# Designing an antibody Fv against a Bacteroidota DUF1801 domain-containing protein

Target sequence: MKKVYSIEEYIEINSHFSDALTTLRSLINSTELEETIKWSMPTYCLNGKNVLGLGAFKNHCCIWFHQGVF

Starting Fv, heavy and light chains: VH: QVQLQESGPGLVAPSQSLSITCTVSGFSIIHSEINWVRQPPGKGLEWLGMIFMHGYTAYNSALKSRLSISKDNSKSQVFLKMNSLHTDDTARYYCARFYDERFDYWGQGTTVTVSS VL: DIVLTQSPASLSASVGETVTITCRASGNVGIDLAWYQQKQGKSPQLLVYYADDLGDGVPSRFSGSGSGTQYSLKINSLQPDDFGSYYCQHSDDTPMTFGGGTKLEIK

Co-folded model of the target and the binder:
């Protein structure tokens, strides 16, 4: 498994969730969060600190929130 | 309650392989990154490598050719293998959870001595 | 690989004093810098992450600062329990690395 450098690449390697990931990405991009890749995962930040992640897992994809004020 | 516990062989001969198991409880390794860190006697901490939640692995550059990290999600276990041991590999070996840019929980560590 | 250089390597101070330990990174790690305390014979414990956020349960007399390549850990009003070793660590990318450590001895 190789390191993932972009969210487009992440969606490509998780292609069976492509539509769901694209939809969730669009929802997150309507916010002020900064889109990036950390640890081969789509990560959304505010002022350099992680706020939420977008991921595909065995049987689902989801948005999860990091600990902190939100 | 989050816990990590390392289990290893104690004493290993040079040129042999080391296998250490990290058993976790209180959280899922499906959604976590587990790291290996070692500390030779009287020396500092040295990061060895990690396994990402998707199973991607990354390693210490100097040790990469000798290291392998794997996991079994159903058993809540992460495994470290190191080949071609030297006496310099004598150390306390830790597993630690990486979460949101920090190592927030550490195992107690297990001592491995590499000696004839 | 990013090299983290800690200063000083060892330090002696009295209870009640304020000390500062520094960590210099060989490349920009932003705010992805953490500090750990390790007491003799124990596992490391988190003190600071994101350069200046305190870990859960960490006394407010500990504080971190810095960004980019220069970072500091400050300990106000040293207590007897503060002796031990201190390590910085970056998580900007892999490989992650630790600083060489600072041994703090209480007079």
């Amino acid at each position: 498994m190789k390191k993932v450098y972009s969210i487009e690449e992440y969606i490509e390697i998780n292609s069976h969730f492509s539509d769901a990931l694209t939809t969730l990405r669009s929802l997150i991009n309507s916010t002020e969060l900064e889109e990036t890749i950390k640890w081969s995962m789509p990560t959304y930040c505010l002022n350099g600190k992680n706020v939420l992640g977008l991921g595909a897992f065995k049987n689902h994809c989801c948005i999860w929130f990091h600990q902190g004020v939100f | 309650q989050v816990q990590l516990q390392e289990s290893g062989p104690g004493l290993v001969a040079p040129s042999q392989s080391l296998s250490i198991t990290c058993t976790v409880s209180g959280f899922s390794i499906i959604h976590s990154e587990i790291n290996w860190v070692r500390q030779p006697p009287g020396k500092g901490l040295e990061w060895l490598g990690m396994i990402f939640m998707h199973g991607y692995t990354a390693y210490n550059s100097a040790l990469k050719s000798r290291l392998s990290i794997s996991k079994d999600n159903s058993k809540s276990q992460v495994f470290l293998k190191m080949n071609s041991l030297h006496t310099d590999d004598t150390a306390r070996y830790y597993c630690a959870r990486f979460y949101d840019e920090r190592f927030d929980y550490w195992g107690q560590g297990t001592t491995v001595t590499v000696s004839s | 690989d990013i090299v983290l250089t800690q200063s000083p390597a060892s330090l002696s101070a009295s209870v009640g004093e304020t000390v500062t330990i520094t960590c210099r990174a060989s490349g920009n790690v932003g705010i992805d810098l953490a500090w750990y305390q390790q007491k003799q014979g124990k596992s490391p414990q988190l003190l600071v992450y994101y350069a200046d956020d305190l870990g859960d349960g960490v006394p407010s007399r500990f504080s971190g600062s810095g960004s980019g390549t220069q970072y500091s850990l400050k300990i106000n009003s040293l207590q007897p329990d503060d002796f031990g070793s201190y390590y910085c660590q970056h998580s900007d990318d892999t490989p992650m690395t630790f600083g060489g450590g600072t041994k703090l001895e209480i007079k």

The site spans target strands bearing Lys38, Met41, Lys49, Asn50, Phe57, His60 and Trp64, and loops bearing Lys3, Trp39 and Gln67. All structures and binding outcomes here come from computation, not experiment.

Numbering is sequential along each chain, and binder residues are marked heavy or light. Each variant is compared with the parent sequence, the best design up to that point.

## The loops around target Trp39

What does heavy p.Tyr56Phe with light p.Thr94Tyr do? It ranks about level with the parent. Heavy Phe56 keeps target Met1 but lets go of Lys2 and Lys3. Light Tyr94 adds hydrogen bonds to target Lys3 and Ser40, while heavy His54 loses target Tyr10, so gains and losses may cancel.

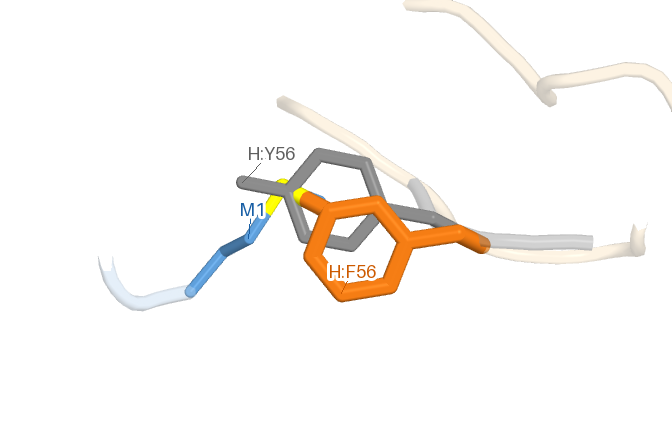
Heavy p.Tyr56Phe near target Met1, with the old binder overlaid on the new pose, the old side chain gray, the new orange and target residues blue. Here and below, any dashes link polar atoms that lie close in one sampled model; the discussion ignores those that don't recur across predictions.

How does heavy p.Met50Ile fare with light p.Ile31Phe/p.Asp53Ser/p.Ser91Glu? It ranks far worse. No reliable pose emerges, so the new contacts are unknown. Serine cannot replace the salt bridge from light Asp53 to target Lys49, but any of these substitutions could be responsible.

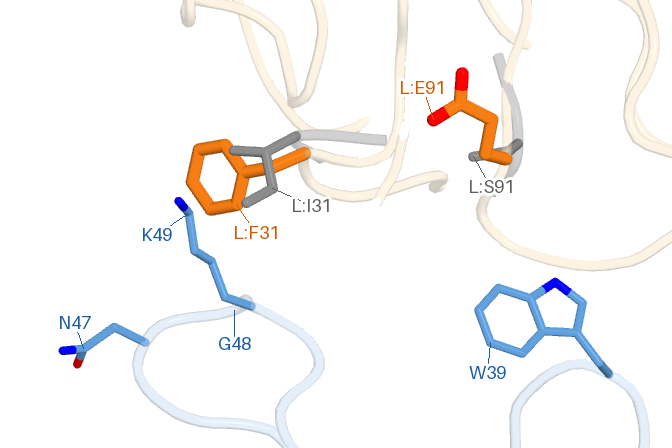
Light p.Ile31Phe/p.Ser91Glu with target Trp39, Asn47, Gly48 and Lys49.

What follows from heavy p.Phe98Arg/p.Tyr99Asn? Predicted binding is essentially unchanged. Heavy Arg98 rests against target Trp39 as the phenylalanine did. Heavy Asn99 gives up the hydrogen bond to the backbone of target Gln67, possibly offset by a new one from heavy Asp100 to target His66.

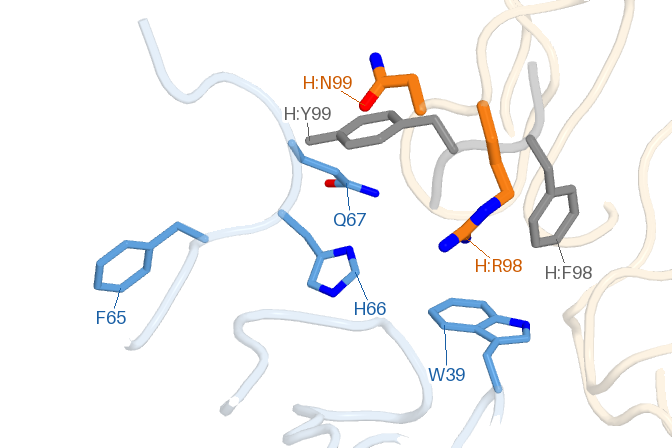
Heavy p.Phe98Arg/p.Tyr99Asn with target Trp39, Phe65, His66 and Gln67.

What about heavy p.His54Tyr/p.Glu101Gly with light p.Asp92Tyr/p.Thr94Ile? This variant is predicted to strengthen binding and becomes the parent sequence. The pose shifts, and heavy position 54 leaves target Tyr10 and Met41 for the rings of Phe57 and His60. Light Tyr92 lies against target Lys38, and light Ile94 stays on Trp39 while gaining a backbone hydrogen bond to Lys3.

Heavy Gly101 gives up the glutamate's hydrogen bonds and its salt bridge to target Lys38, which light Asp32 now takes over. No single substitution can claim the gain.

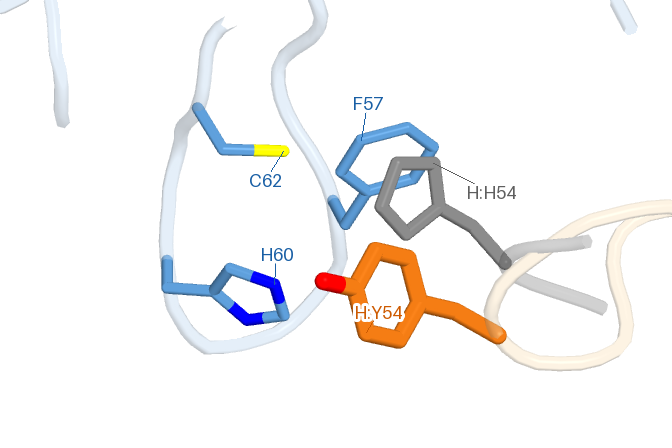
Heavy p.His54Tyr with target Phe57, His60 and Cys62, the old binder overlaid on the new pose.

## CDR-H2 and the CDR3 loops

Does heavy p.Phe52Met/p.Met53Leu matter? The ranking hardly moves. Heavy Met52 reaches target Trp39, where the phenylalanine only grazed Met41, but heavy Leu53 loses most of the methionine's contact with target Phe57 and Trp64. One hydrophobic contact seems to replace another.

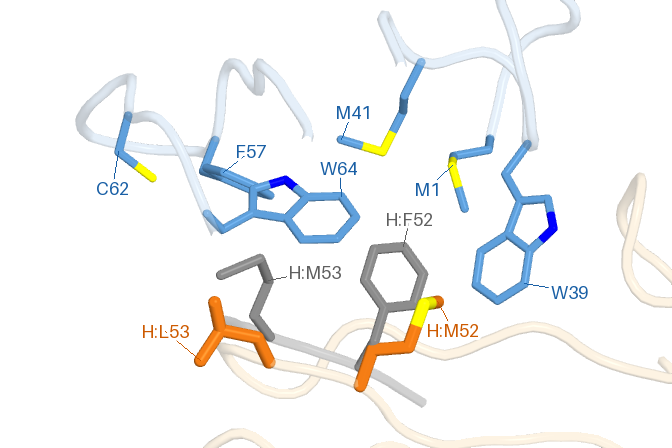
Heavy p.Phe52Met/p.Met53Leu with target Met1, Trp39, Met41, Phe57 and Trp64.

What comes of heavy p.Tyr99Lys with light p.Ser91Thr/p.Tyr92Asp/p.Asp93Trp? The combination is expected to hurt. Light Trp93 trades a salt bridge with target Lys3 for contact with Tyr5, although light Asp1 picks up that lysine. Light Asp92 only brushes target Lys38, and heavy Lys99 loses the hydrogen bond to target Gln67. Light Thr91 keeps its backbone bond to target Trp39, so the cost may lie elsewhere.

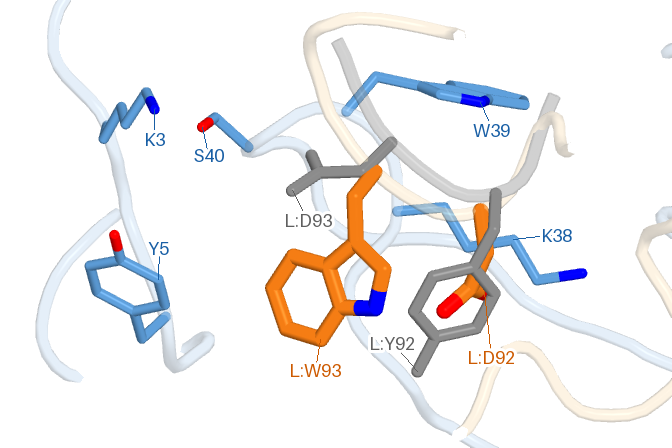
Light p.Tyr92Asp/p.Asp93Trp with target Lys3, Tyr5, Lys38 and Trp39.

Where does heavy p.Phe52Met/p.Tyr99Phe rank? It sits about even with the parent. Lacking a hydroxyl, heavy Phe99 drops the hydrogen bond to target Gln67, while heavy Met52 meets target Met1 and Trp39. That bond again appears dispensable, or compensated.

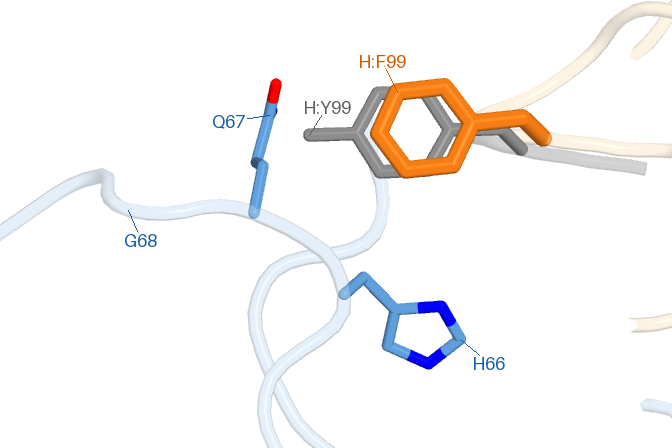
Heavy p.Tyr99Phe with target His66, Gln67 and Gly68.

What happens with heavy p.Phe52Tyr/p.Tyr54Phe? It ranks worse. Heavy Tyr52 gains a hydrogen bond to target Trp64, and heavy Phe54 adds target Cys62 to Phe57 and His60. These contacts do not explain the decline.

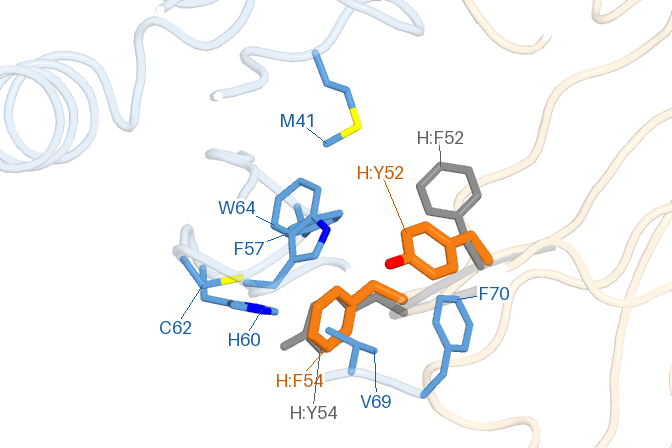
Heavy p.Phe52Tyr/p.Tyr54Phe with target Phe57, His60, Cys62 and Trp64.

How does heavy p.Tyr56Asp/p.Asp100Glu do with light p.Tyr50Leu/p.Tyr92Glu? It is computed to be strongly unfavorable, and its pose is too uncertain to read. The parent's heavy Tyr56, light Tyr50 and light Tyr92 cover target Phe57, Lys49 and Lys38 respectively, and heavy Asp100 hydrogen-bonds to target Gln67. Removing so much aromatic surface at once is a plausible cause.

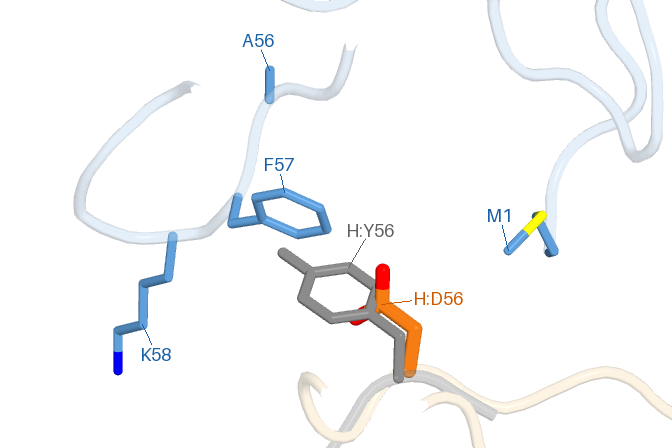
Heavy p.Tyr56Asp with target Met1, Ala56, Phe57 and Lys58.

## Target Lys49 and the Trp39 pocket

What is the effect of heavy p.Phe98Tyr with light p.Tyr50Arg? The pair is predicted to weaken binding. Heavy Tyr98 stays against target Trp39. Light Arg50, however, loses the tyrosine's hydrogen bond to the backbone of target Asn50 and brings positive charge close to Lys49, whose salt bridge with light Asp53 disappears. Repulsion is a likely contributor.

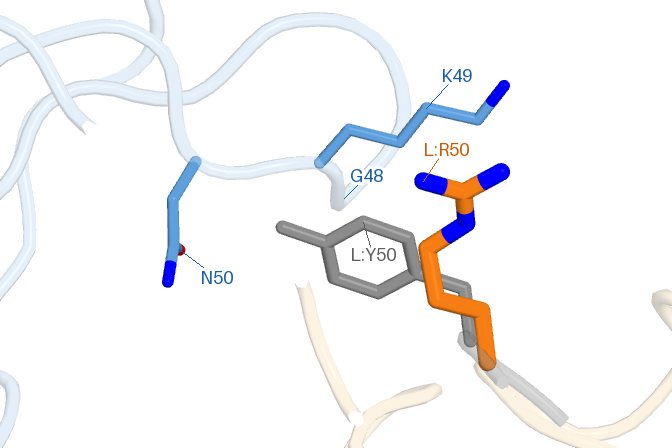
Light p.Tyr50Arg with target Gly48, Lys49 and Asn50.

And heavy p.Ala58Phe with light p.Met96Phe? This variant ranks better and is carried forward as the parent. Heavy Phe58 reaches target Trp39, which the small alanine did not steadily touch, and light Phe96 keeps the methionine's contact with it. Light Asp93 also gains a hydrogen bond to that residue's backbone. Together, the new rings probably enclose the indole more fully.

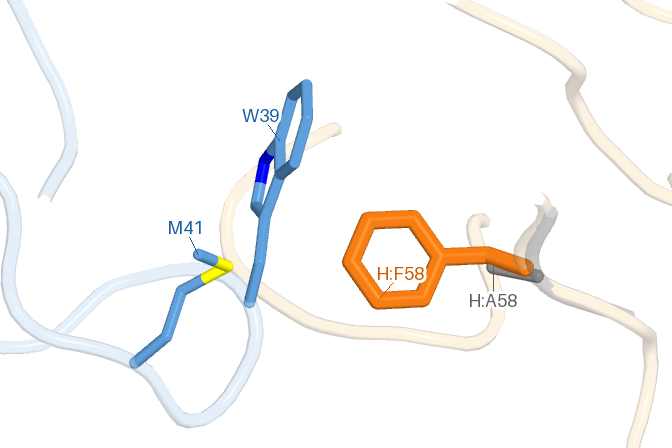
Heavy p.Ala58Phe with target Trp39 and Met41, the old binder overlaid on the new pose.

What does heavy p.Tyr99Lys with light p.Tyr50Phe bring? It ranks far below the parent. Light Phe50 still lies along target Lys49 but cannot hydrogen-bond to the Asn50 backbone. Heavy Lys99 keeps target Gln67 and loses Gly68, and light Tyr92 and Ile94 lose backbone hydrogen bonds. Either the missing hydroxyl or the added charge could be to blame.

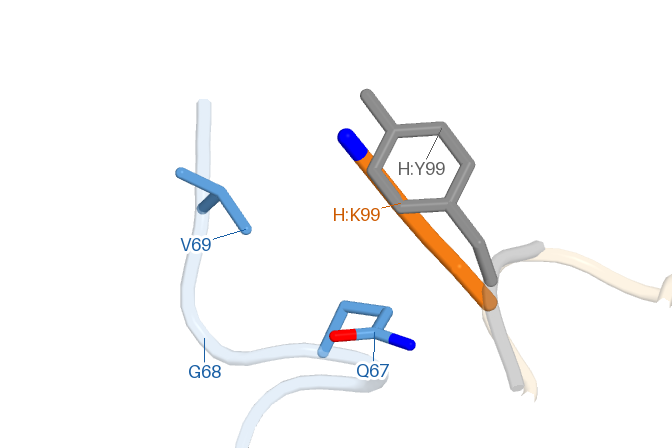
Heavy p.Tyr99Lys with target Gln67, Gly68 and Val69.

How does heavy p.Glu33Leu with light p.Ile31Leu compare? It is expected to help, and becomes the new parent. Heavy Leu33 touches target Trp39 as the glutamate did, but without a charge, which should suit a hydrophobic pocket. Light Leu31 extends from target Gly48 to Lys49, and heavy Tyr99 now hydrogen-bonds to the backbone of target Gln67 and Gly68. The substitutions' separate shares are unknown.

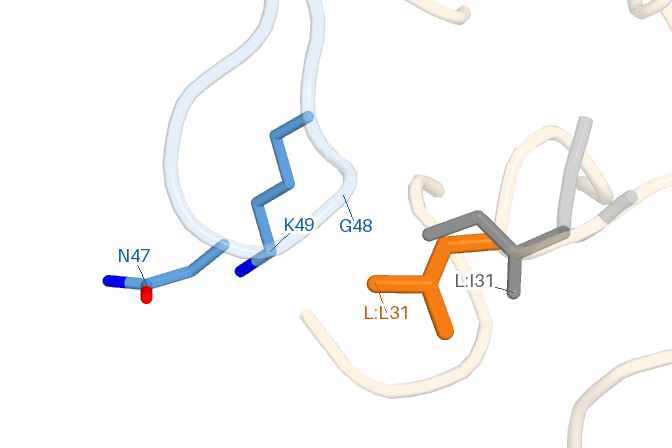
Light p.Ile31Leu with target Asn47, Gly48 and Lys49.

What results from heavy p.Phe58Gln with light p.Tyr50Arg? Predicted binding weakens sharply. Heavy Gln58 exchanges the ring's contact with target Trp39 and Met41 for a hydrogen bond to the Trp39 backbone. Light Arg50 again sits near target Lys49, and light Asp53 again loses its salt bridge. Both changes may contribute.

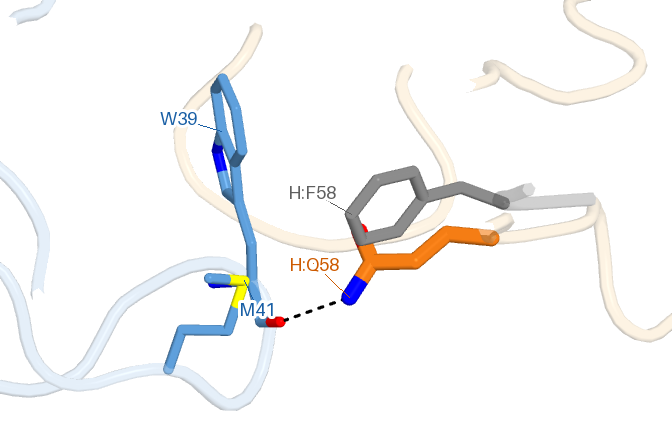
Heavy p.Phe58Gln with target Trp39 and Met41.

## The target's aromatic residues

How does heavy p.Phe52Gly with light p.Ile94Leu turn out? It is computed to be unfavorable. Heavy Phe52 lies against target Phe57 and Trp64 in this parent, and glycine has no side chain to fill that space. Light Leu94 keeps target Trp39 but loses the backbone hydrogen bond to Lys3. Heavy Phe58 also slips off target Trp39, suggesting wider loosening.

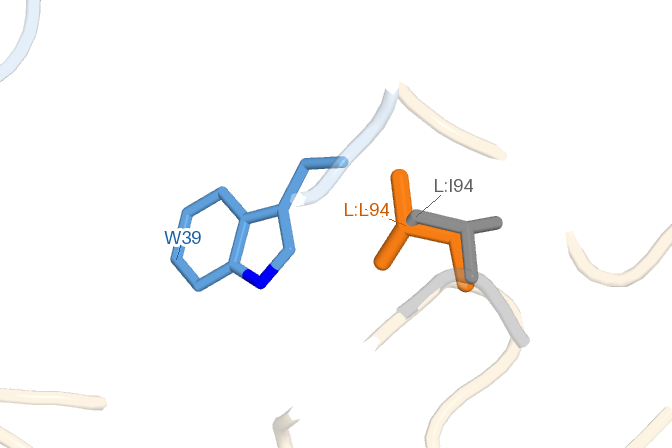
Light p.Ile94Leu with target Trp39.

What does heavy p.Phe58Arg/p.Phe98Trp change? The variant ranks worse. Heavy Arg58 touches target Met1 and hydrogen-bonds to the Trp39 backbone, but gives up the ring's contact with Trp39 and Met41. Heavy Trp98 remains on target Trp39. As with glutamine, a polar bond at heavy 58 seems a poor exchange for hydrophobic cover, though neither was tried alone.

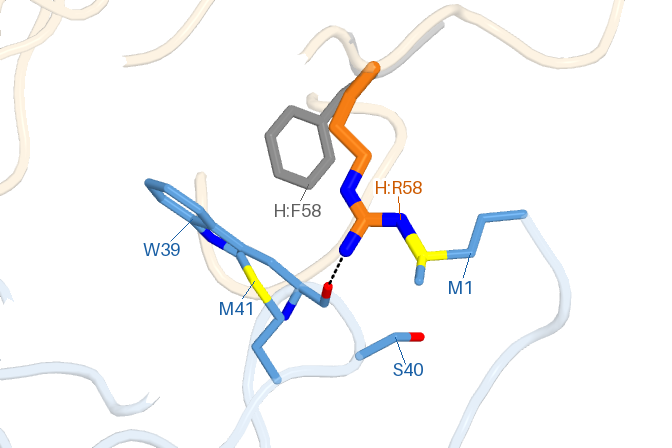
Heavy p.Phe58Arg with target Met1, Trp39, Ser40 and Met41.

Does heavy p.His31Tyr/p.Phe52Met make a difference? Little change is predicted. Heavy Tyr31 loses the histidine's contact with target Phe70, while heavy Met52 preserves those with target Phe57 and Trp64. A flexible hydrophobic side chain appears sufficient at heavy 52.

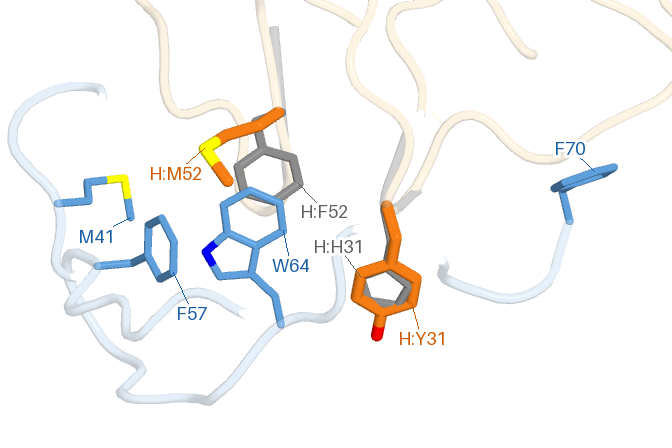
Heavy p.His31Tyr/p.Phe52Met with target Met41, Phe57, Trp64 and Phe70.

What of heavy p.Phe58Met with light p.Tyr92Glu? It ranks much like the parent, which is retained. Heavy Met58 loses target Met41 but stays against Trp39, suggesting that hydrophobic bulk matters more here than a ring. Light Glu92 only skims target Lys38 and its neighbors, with no evident net cost.

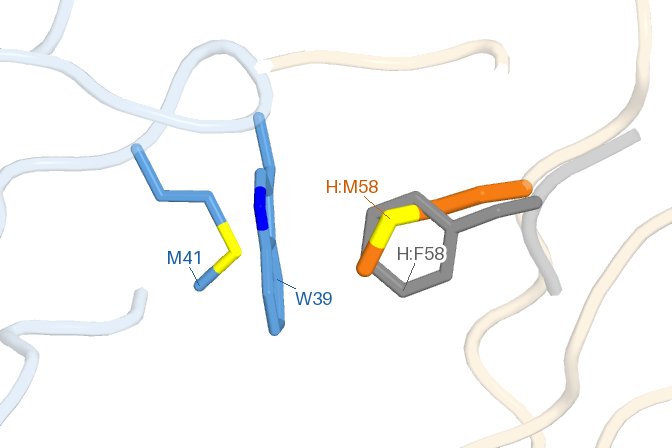
Heavy p.Phe58Met with target Trp39 and Met41.

## What this target wants

The best design carries heavy p.Glu33Leu/p.His54Tyr/p.Ala58Phe/p.Glu101Gly and light p.Ile31Leu/p.Asp92Tyr/p.Thr94Ile/p.Met96Phe. It ranks far better than the start, and its interface is modelled with confidence.

Final sequence: VH: QVQLQESGPGLVAPSQSLSITCTVSGFSIIHSLINWVRQPPGKGLEWLGMIFMYGYTFYNSALKSRLSISKDNSKSQVFLKMNSLHTDDTARYYCARFYDGRFDYWGQGTTVTVSS VL: DIVLTQSPASLSASVGETVTITCRASGNVGLDLAWYQQKQGKSPQLLVYYADDLGDGVPSRFSGSGSGTQYSLKINSLQPDDFGSYYCQHSYDIPFTFGGGTKLEIK

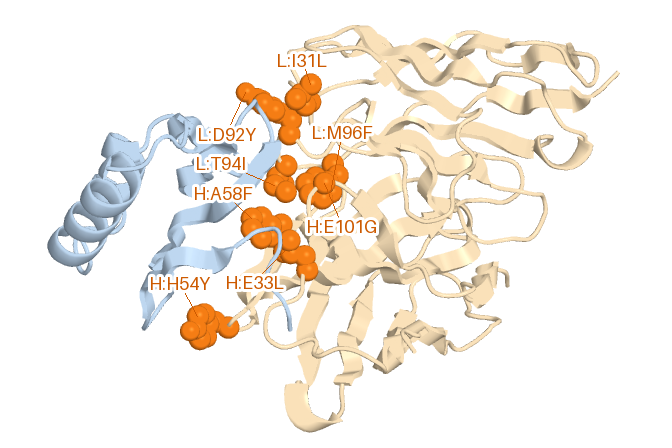
The final complex, with the target pale blue, the binder pale orange and side chains that differ from the start as orange spheres.

The predictions favor a hydrophobic enclosure for target Trp39, built from heavy Leu33, Met50, Phe58 and Phe98 and light Ile94 and Phe96. Heavy 58 accepts phenylalanine or methionine. Next door, target Phe57, His60 and Trp64 are covered by heavy Phe52, Met53, Tyr54 and Tyr56, with methionine also tolerated at heavy 52.

Around the rim, the favored designs pair light Asp93, Asp32 and Asp53 with target Lys3, Lys38 and Lys49 respectively. They keep light Leu31 and Tyr50 against target Lys49, with the tyrosine hydrogen-bonded to Asn50. Heavy Tyr99 and Asp100 hold the target's Gln67 loop, although position 99 tolerates some change.

The predictions argue against replacing light Tyr50, especially with arginine, and against lysine at heavy 99, glutamine or arginine at heavy 58, and glycine at heavy 52. Each was tried only alongside other substitutions, so these cautions remain inferences.